The target is an RNase domain protein.

Target sequence: MINIESDFDYLCELIIKDHDFVRDGIDTVKEFISISSHEFSTNLQNALARYCATHRLCIKCGEELESYTYEEDRGEICGMPCSERMTEWYCPNCD

Starting nanobody, numbered sequentially along the chain like the target: DVQLQASGGGSVQAGGSLRLSCVASQNISDRNLLGWYRQVPGSQRERVALIFAENAIYAGSVEGRFTISRDNAKNSIYLQMNNLKPEDSAVYYCRARFGDGYWGQGTQVTVSS

Computed backbone of the complex, before any changes:
Amino acid sequence: MINIESDFDYLCELIIKDHDFVRDGIDTVKEFISISSHEFSTNLQNALARYCATHRLCIKCGEELESYTYEEDRGEICGMPCSERMTEWYCPNCD
Amino acid sequence: DVQLQASGGGSVQAGGSLRLSCVASQNISDRNLLGWYRQVPGSQRERVALIFAENAIYAGSVEGRFTISRDNAKNSIYLQMNNLKPEDSAVYYCRARFGDGYWGQGTQVTVSS
């Protein structure tokens, strides 16, 4: 019986790894989501989101996310310039 | 090492039915991804049906005509094929993923006009 969070994470990984291309695997997971009961679909959707976050994948198209860094000025502290390094992640195909 | 033994192929007239069977050498459960694929010479192997727990998905070309099922007690995976068409002629393979994925040997299905 499939009813705990780790079971859905396992299922998601199992489906994705059954495909040569990650995007085909993601699409297959989405197909199961669309035809399943509400509870099963919700849990599988959450597992897909976790999988994509963990593997830095775009949930829409399966492309590996890319990043860039920049420094955001935070003004001055005690007369010294202050900046913070920022990293943003984006999908090179969808964004 | 897991063995999958597929059977049930043959020749039928268009509009006919066949039932494919695949027996696994390892216990199957709701936690396994099971399916049927087919291949026509000169084409890539295409997915026909997948089943996981109580949920099944189908290729658009077979939806409404084919039914995948499983019997965990018999370690068996089935494909009931109804209203067969000549374009369904292919070698059919069962697949089971127990973590690693395994293929059965093909079984030929031939549908005559």

All structures and effects on binding described here are computed predictions, not measurements.

## Design 1: R31 and L33

Do R31->N and L33->H, both in the binder's CDR1, damage binding?

Result: They do; predicted binding suffers badly, and the starting design remains the parent. In the parent, R31 forms a salt bridge with target D7, while L33 rests against target L14, I15, D18 and F32. Asparagine lacks the charge and histidine is more polar than leucine, so either could be responsible. The variant has no reliable pose to inspect.

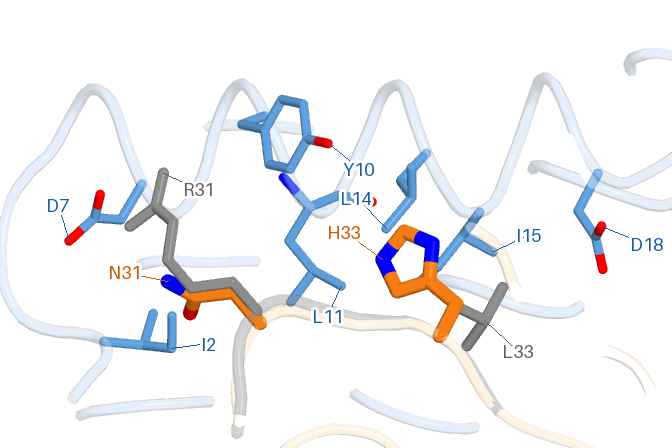
R31->N and L33->H overlaid on the parent's pose near target D7, L14, I15 and D18, with old side chains gray, new ones orange and target residues blue. Here and below, any dashes link polar atoms that lie close in one sampled model; the text follows the consensus of the predictions, so the two can differ.

## Design 2: D30 and N32

Are D30->R and N32->F in CDR1 worth making?

Result: Probably not; binding is predicted to fall, so the parent stays. Binder D30 and N32 only graze the target, and their replacements add no firm contact. Elsewhere, binder Y37 gains a hydrogen bond to target D18 and binder F98 meets target Y10, but binder R97 loses its hydrogen bond to the target's K17 backbone. These mixed changes don't clearly explain the decline.

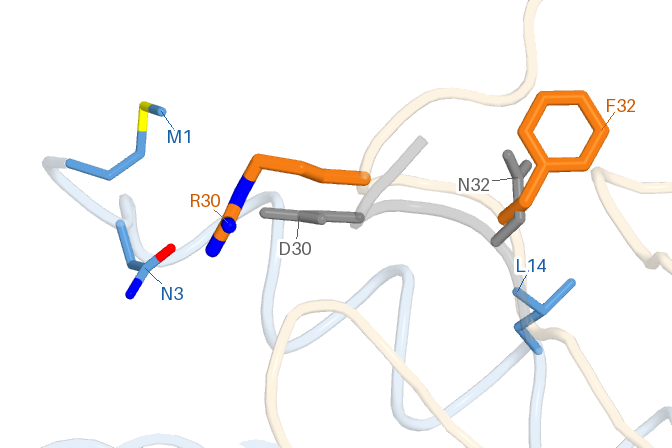
D30->R and N32->F with target M1, N3 and L14.

## Design 3: D30 and F52

Would you keep or drop a variant with D30->V in CDR1 and F52->Y in CDR2?

Result: Drop it; modelled binding weakens. Binder F52 sits among the target's hydrophobic I2, L11, F32 and F40, whereas tyrosine keeps only L11 and F32. Its hydroxyl may be unwelcome in such oily surroundings, although the accompanying V30, which makes no lasting contact, could also contribute.

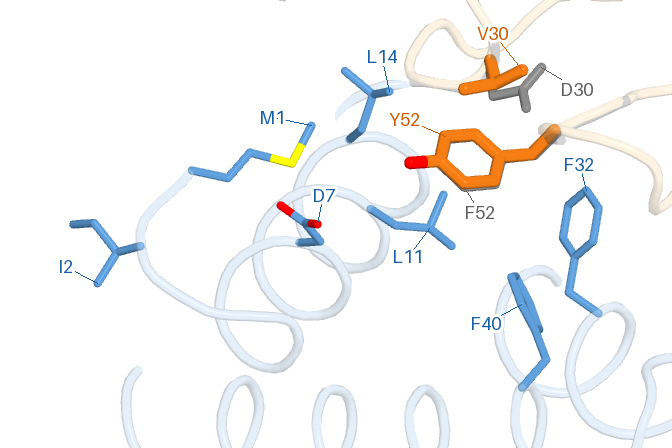
D30->V and F52->Y with target I2, L11, F32 and F40.

## Design 4: R97

Does R97->Y in CDR3 help or harm binding?

Result: It harms predicted binding and is not kept. Tyrosine still lies against target L14 and D18, but trades arginine's salt bridge with D18 for a hydrogen bond and loses the bond to the target's K17 backbone. Binder L33 also loses touch with target I15 and D18, suggesting that the rigid ring disturbs nearby packing.

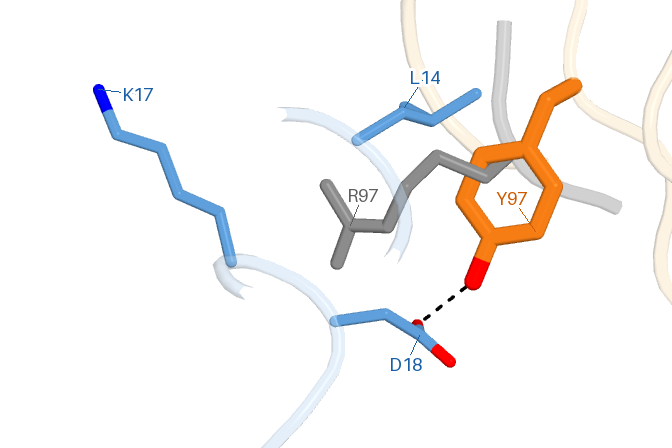
R97->Y with target L14, K17 and D18.

## Design 5: L50 and N55

After L50->F and N55->M in CDR2, does the binder attach better?

Result: No, it is predicted to attach much less well, and the parent stands. Binder F50 touches target F32, as leucine does. Binder N55 hydrogen-bonds to target S36 and nestles against F32, I35 and F40, but methionine retains only F40. Binder L33, F52 and I57 lose contacts too. Either the added bulk or the missing hydrogen bond could be loosening the fit.

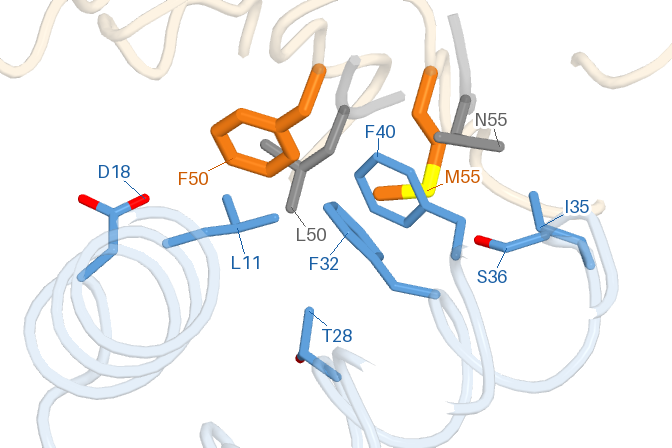
L50->F and N55->M with target F32, I35, S36 and F40.

## Design 6: R97

Does R97->N in CDR3 damage binding?

Result: It doesn't; predicted binding improves, and this design becomes the parent. Asparagine keeps the contact with target L14 and hydrogen-bonds to target D18, giving up the salt bridge and the bond to the K17 backbone. Tyrosine gives up the same bonds yet fares worse, so size may be the difference. A compact amide could suit the space beside D18, which binder R95 already pairs with in the starting design.

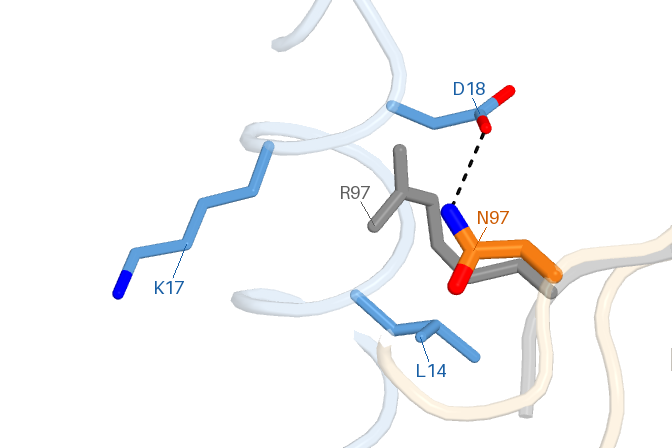
R97->N with target L14, K17 and D18.

## Design 7: I57

Is I57->T in CDR2 worth it?

Result: Probably not; a steep fall in binding is predicted, so the parent is unchanged. Binder I57 lies across E31, F32 and I35 on a target helix. Threonine keeps F32 and hydrogen-bonds to E31, but no longer reaches I35. Binder R47 gains packing against target T28, while binder L33 loses target F32 and binder N55 loses target I35. The new hydrogen bond seems a poor exchange for a close hydrophobic fit.

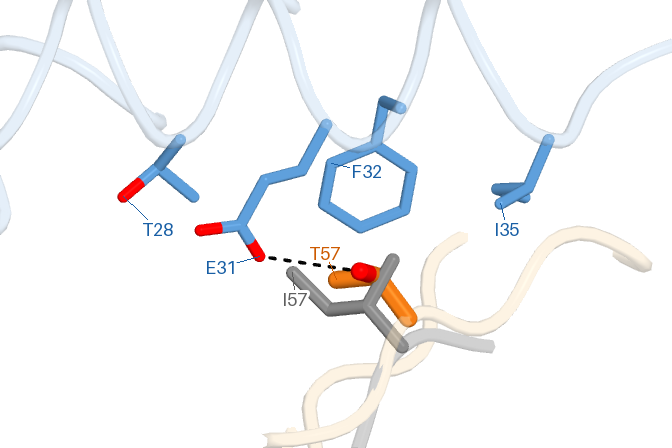
I57->T with target T28, E31, F32 and I35.

## Design 8: I57 and G99

Should we keep or drop the pairing of I57->D in CDR2 with G99->L in CDR3?

Result: Drop it; computed binding suffers. The binder adopts a different pose. Its D57 moves to target S36, S37 and F40, hydrogen-bonding to S37. Binder G99 only brushes target Y10 and L14, but L99 now covers E31, F32 and I35, the target patch that I57 occupies in the parent. With the interface rearranged, neither substitution can be judged alone.

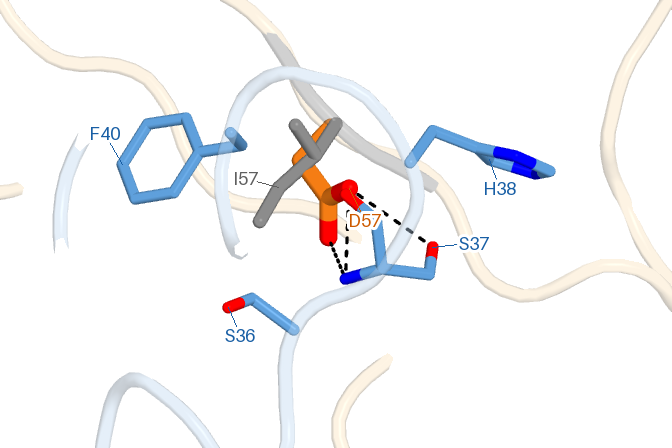
I57->D near target S36, S37, H38 and F40, with the old binder overlaid on the new pose.

## Design 9: D30 and L50

Do D30->R in CDR1 and L50->G in CDR2 help or harm?

Result: They harm predicted binding severely and are discarded. No dependable pose emerges. In the parent, binder D30 has no consistent contact, while binder L50 leans on target F32. Glycine removes that side chain and makes the backbone more flexible, a plausible cause, though R30 cannot be ruled out.

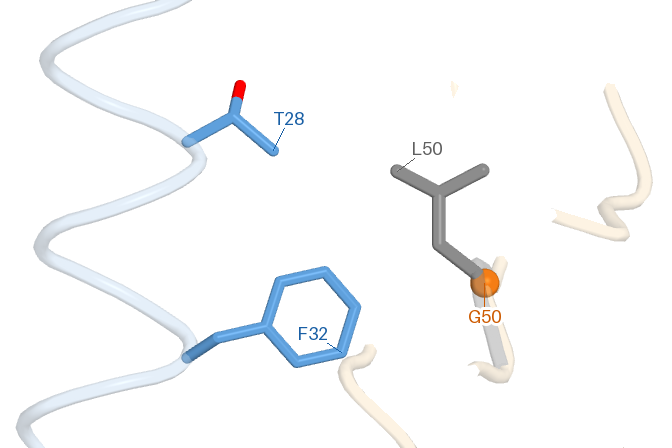
L50->G overlaid on the parent's pose, with target T28 and F32.

## Design 10: D30 and A53

With D30->A in CDR1 and A53->F in CDR2, does the binder attach better?

Result: No, it is expected to attach less well, so we stay with the parent. Neither original residue holds a steady contact, and nor does A30. Binder F53 does reach the target's hydrophobic I2 and L11. That looks favorable, so the contacts leave the decline unexplained.

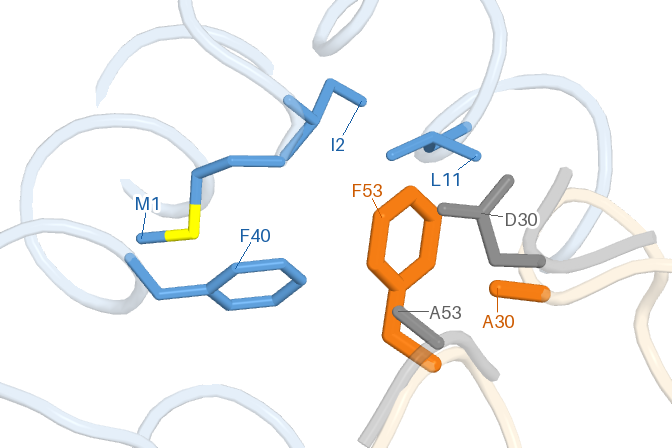
D30->A and A53->F with target M1, I2, L11 and F40.

## Design 11: L33

Does L33->V in CDR1 damage binding?

Result: It does; modelled binding drops sharply, and leucine stays. Binder L33 spans target L14, I15, D18 and F32. The shorter valine keeps L14 and picks up L11, but loses I15, D18 and F32. Both side chains are hydrophobic, so leucine's reach and shape appear to matter.

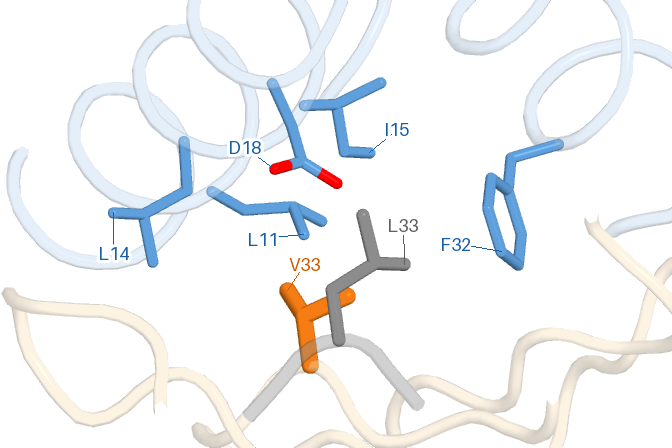
L33->V with target L11, L14, I15, D18 and F32.

## Design 12: R31 and N55

Are R31->I in CDR1 and N55->H in CDR2 worthwhile?

Result: Probably not; a large loss of binding is predicted, and the parent is retained. The pose shifts. Binder I31 loses the salt bridge to target D7 and finds no stable partner. Binder H55 touches only target F40, without asparagine's hydrogen bond to S36 or its packing on F32 and I35. Either lost anchor could account for the movement.

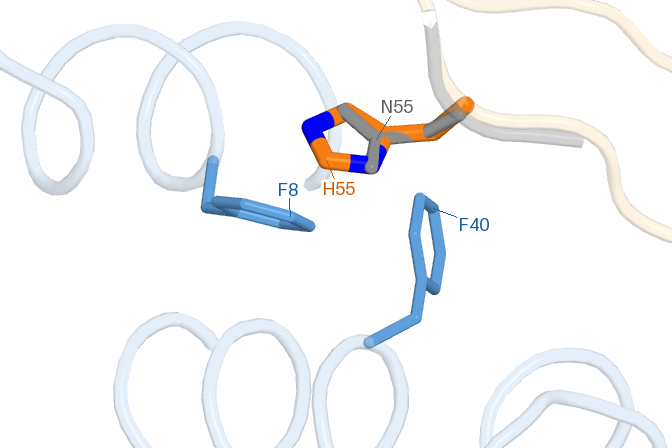
N55->H near target F8 and F40, with the old binder overlaid on the new pose.

## Design 13: R31 and F98

Would you keep or drop R31->T in CDR1 together with F98->W in CDR3?

Result: Drop the pair; predicted binding is far weaker. The variant cannot be placed on the target with confidence. Threonine cannot reproduce binder R31's salt bridge to target D7, and tryptophan adds bulk where binder F98 merely skims target Y10. Their effects cannot be separated here.

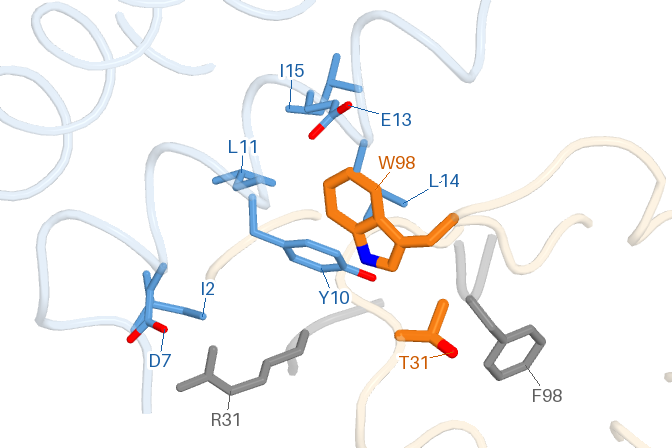
R31->T and F98->W overlaid on the parent's pose, with target D7, Y10 and L14.

## Design 14: R31 and N55

Does combining R31->P in CDR1 with N55->L in CDR2 help or harm?

Result: It does considerable harm to computed binding, so the parent stays. Binder P31 touches target Y10 in place of the salt bridge to D7. Binder L55 fits against target F32, I35, S36 and F40, but cannot make asparagine's hydrogen bond to S36. The added packing apparently fails to make up for the lost polar bonds, and proline may also constrain the loop.

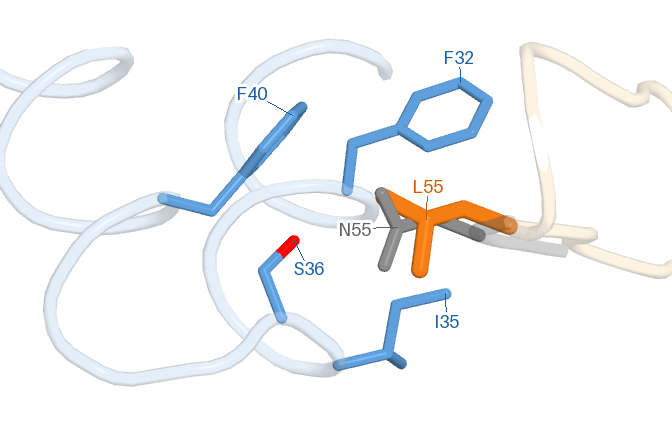
N55->L with target F32, I35, S36 and F40.

## Design 15: A56 and I57

Does the binder attach better after A56->T and I57->L in CDR2?

Result: No, it is modelled to attach far less well, and neither substitution is kept. There is no trustworthy pose. In the parent, binder A56 lightly touches target F32 and I35, and I57 covers both along with E31. Leucine's different branching might spoil that fit, or the larger threonine might crowd it.

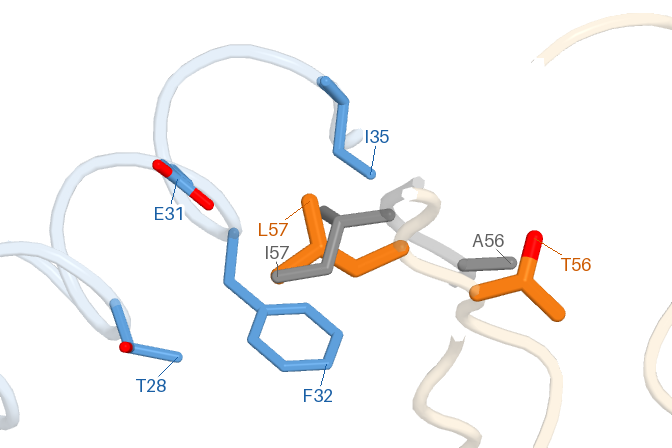
A56->T and I57->L with target T28, E31, F32 and I35.

## Design 16: F52 and R95

Do F52->I in CDR2 and R95->K in CDR3 damage binding?

Result: They don't; predicted binding improves, making this the new parent. Binder I52 keeps target L11 and F32 and exchanges I2 for I15. Binder K95 preserves the salt bridge with target D18, though it no longer packs against it. New contacts also form between binder D30 and target I2, binder R31 and target Y10, and binder N55 and target F40. Smaller side chains of similar chemistry may let the binder settle closer, but the credit belongs to the pair.

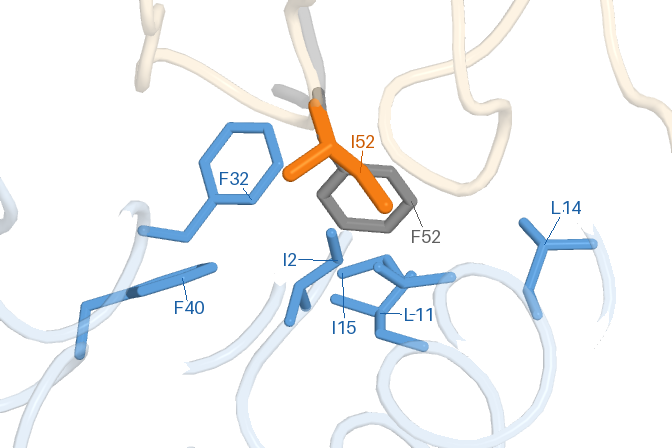
F52->I with target I2, L11, I15 and F32.

## Design 17: R31

Is R31->V in CDR1 worth making?

Result: Probably not; binding is predicted to fall steeply, and arginine stays. Binder R31 pairs with target D7 and rests on target Y10, whereas the valine variant yields no credible pose. This substitution isolates the position, suggesting that the long, charged side chain is an anchor. That fits the poor showing of every other design that replaces it.

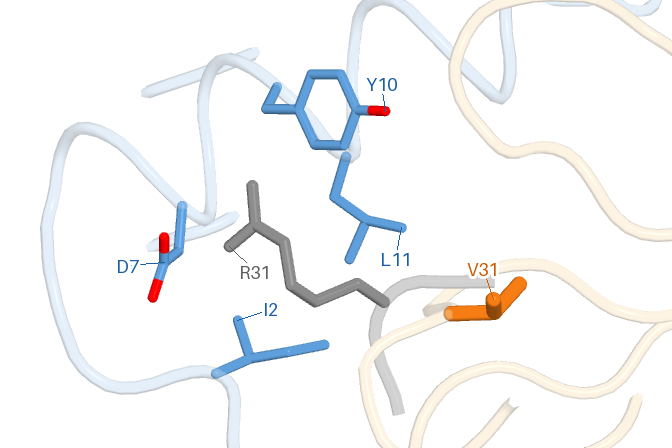
R31->V with target I2, D7, Y10 and L11.

## What the target wants

The best design carries F52->I, R95->K and R97->N. It is predicted to bind better than the starting nanobody, with moderate confidence in the modelled interface.

Its sequence: DVQLQASGGGSVQAGGSLRLSCVASQNISDRNLLGWYRQVPGSQRERVALIIAENAIYAGSVEGRFTISRDNAKNSIYLQMNNLKPEDSAVYYCKANFGDGYWGQGTQVTVSS

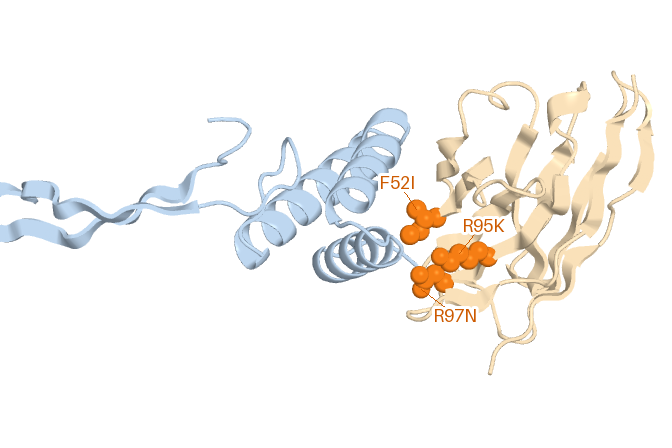
The whole final complex, with the target pale blue, the binder pale orange and the side chains that differ from the start as orange spheres.

The predictions favor a close aliphatic fit against the target's helices. Binder L33 and I52 together cover target L11, L14, I15 and F32, while binder L50 adds to the packing on F32 and I57 spans E31, F32 and I35. Shape seems to count as much as hydrophobicity, with leucine preferred at 33 and isoleucine at 57.

Around that core, they favor polar partners. Binder R31 pairs with target D7, and binder N55 hydrogen-bonds to target S36. Target D18 takes a positive charge from binder K95 and a hydrogen bond from the compact N97. Framework R47, never varied here, bonds to target T28 and E31.

The predictions argue against removing R31, shortening L33, making position 57 polar or putting tyrosine at 97. Designs that replace D30, L50 or N55 also fare worse, though always with a second substitution present. Extra hydrophobic contacts alone are no guarantee of better predicted binding.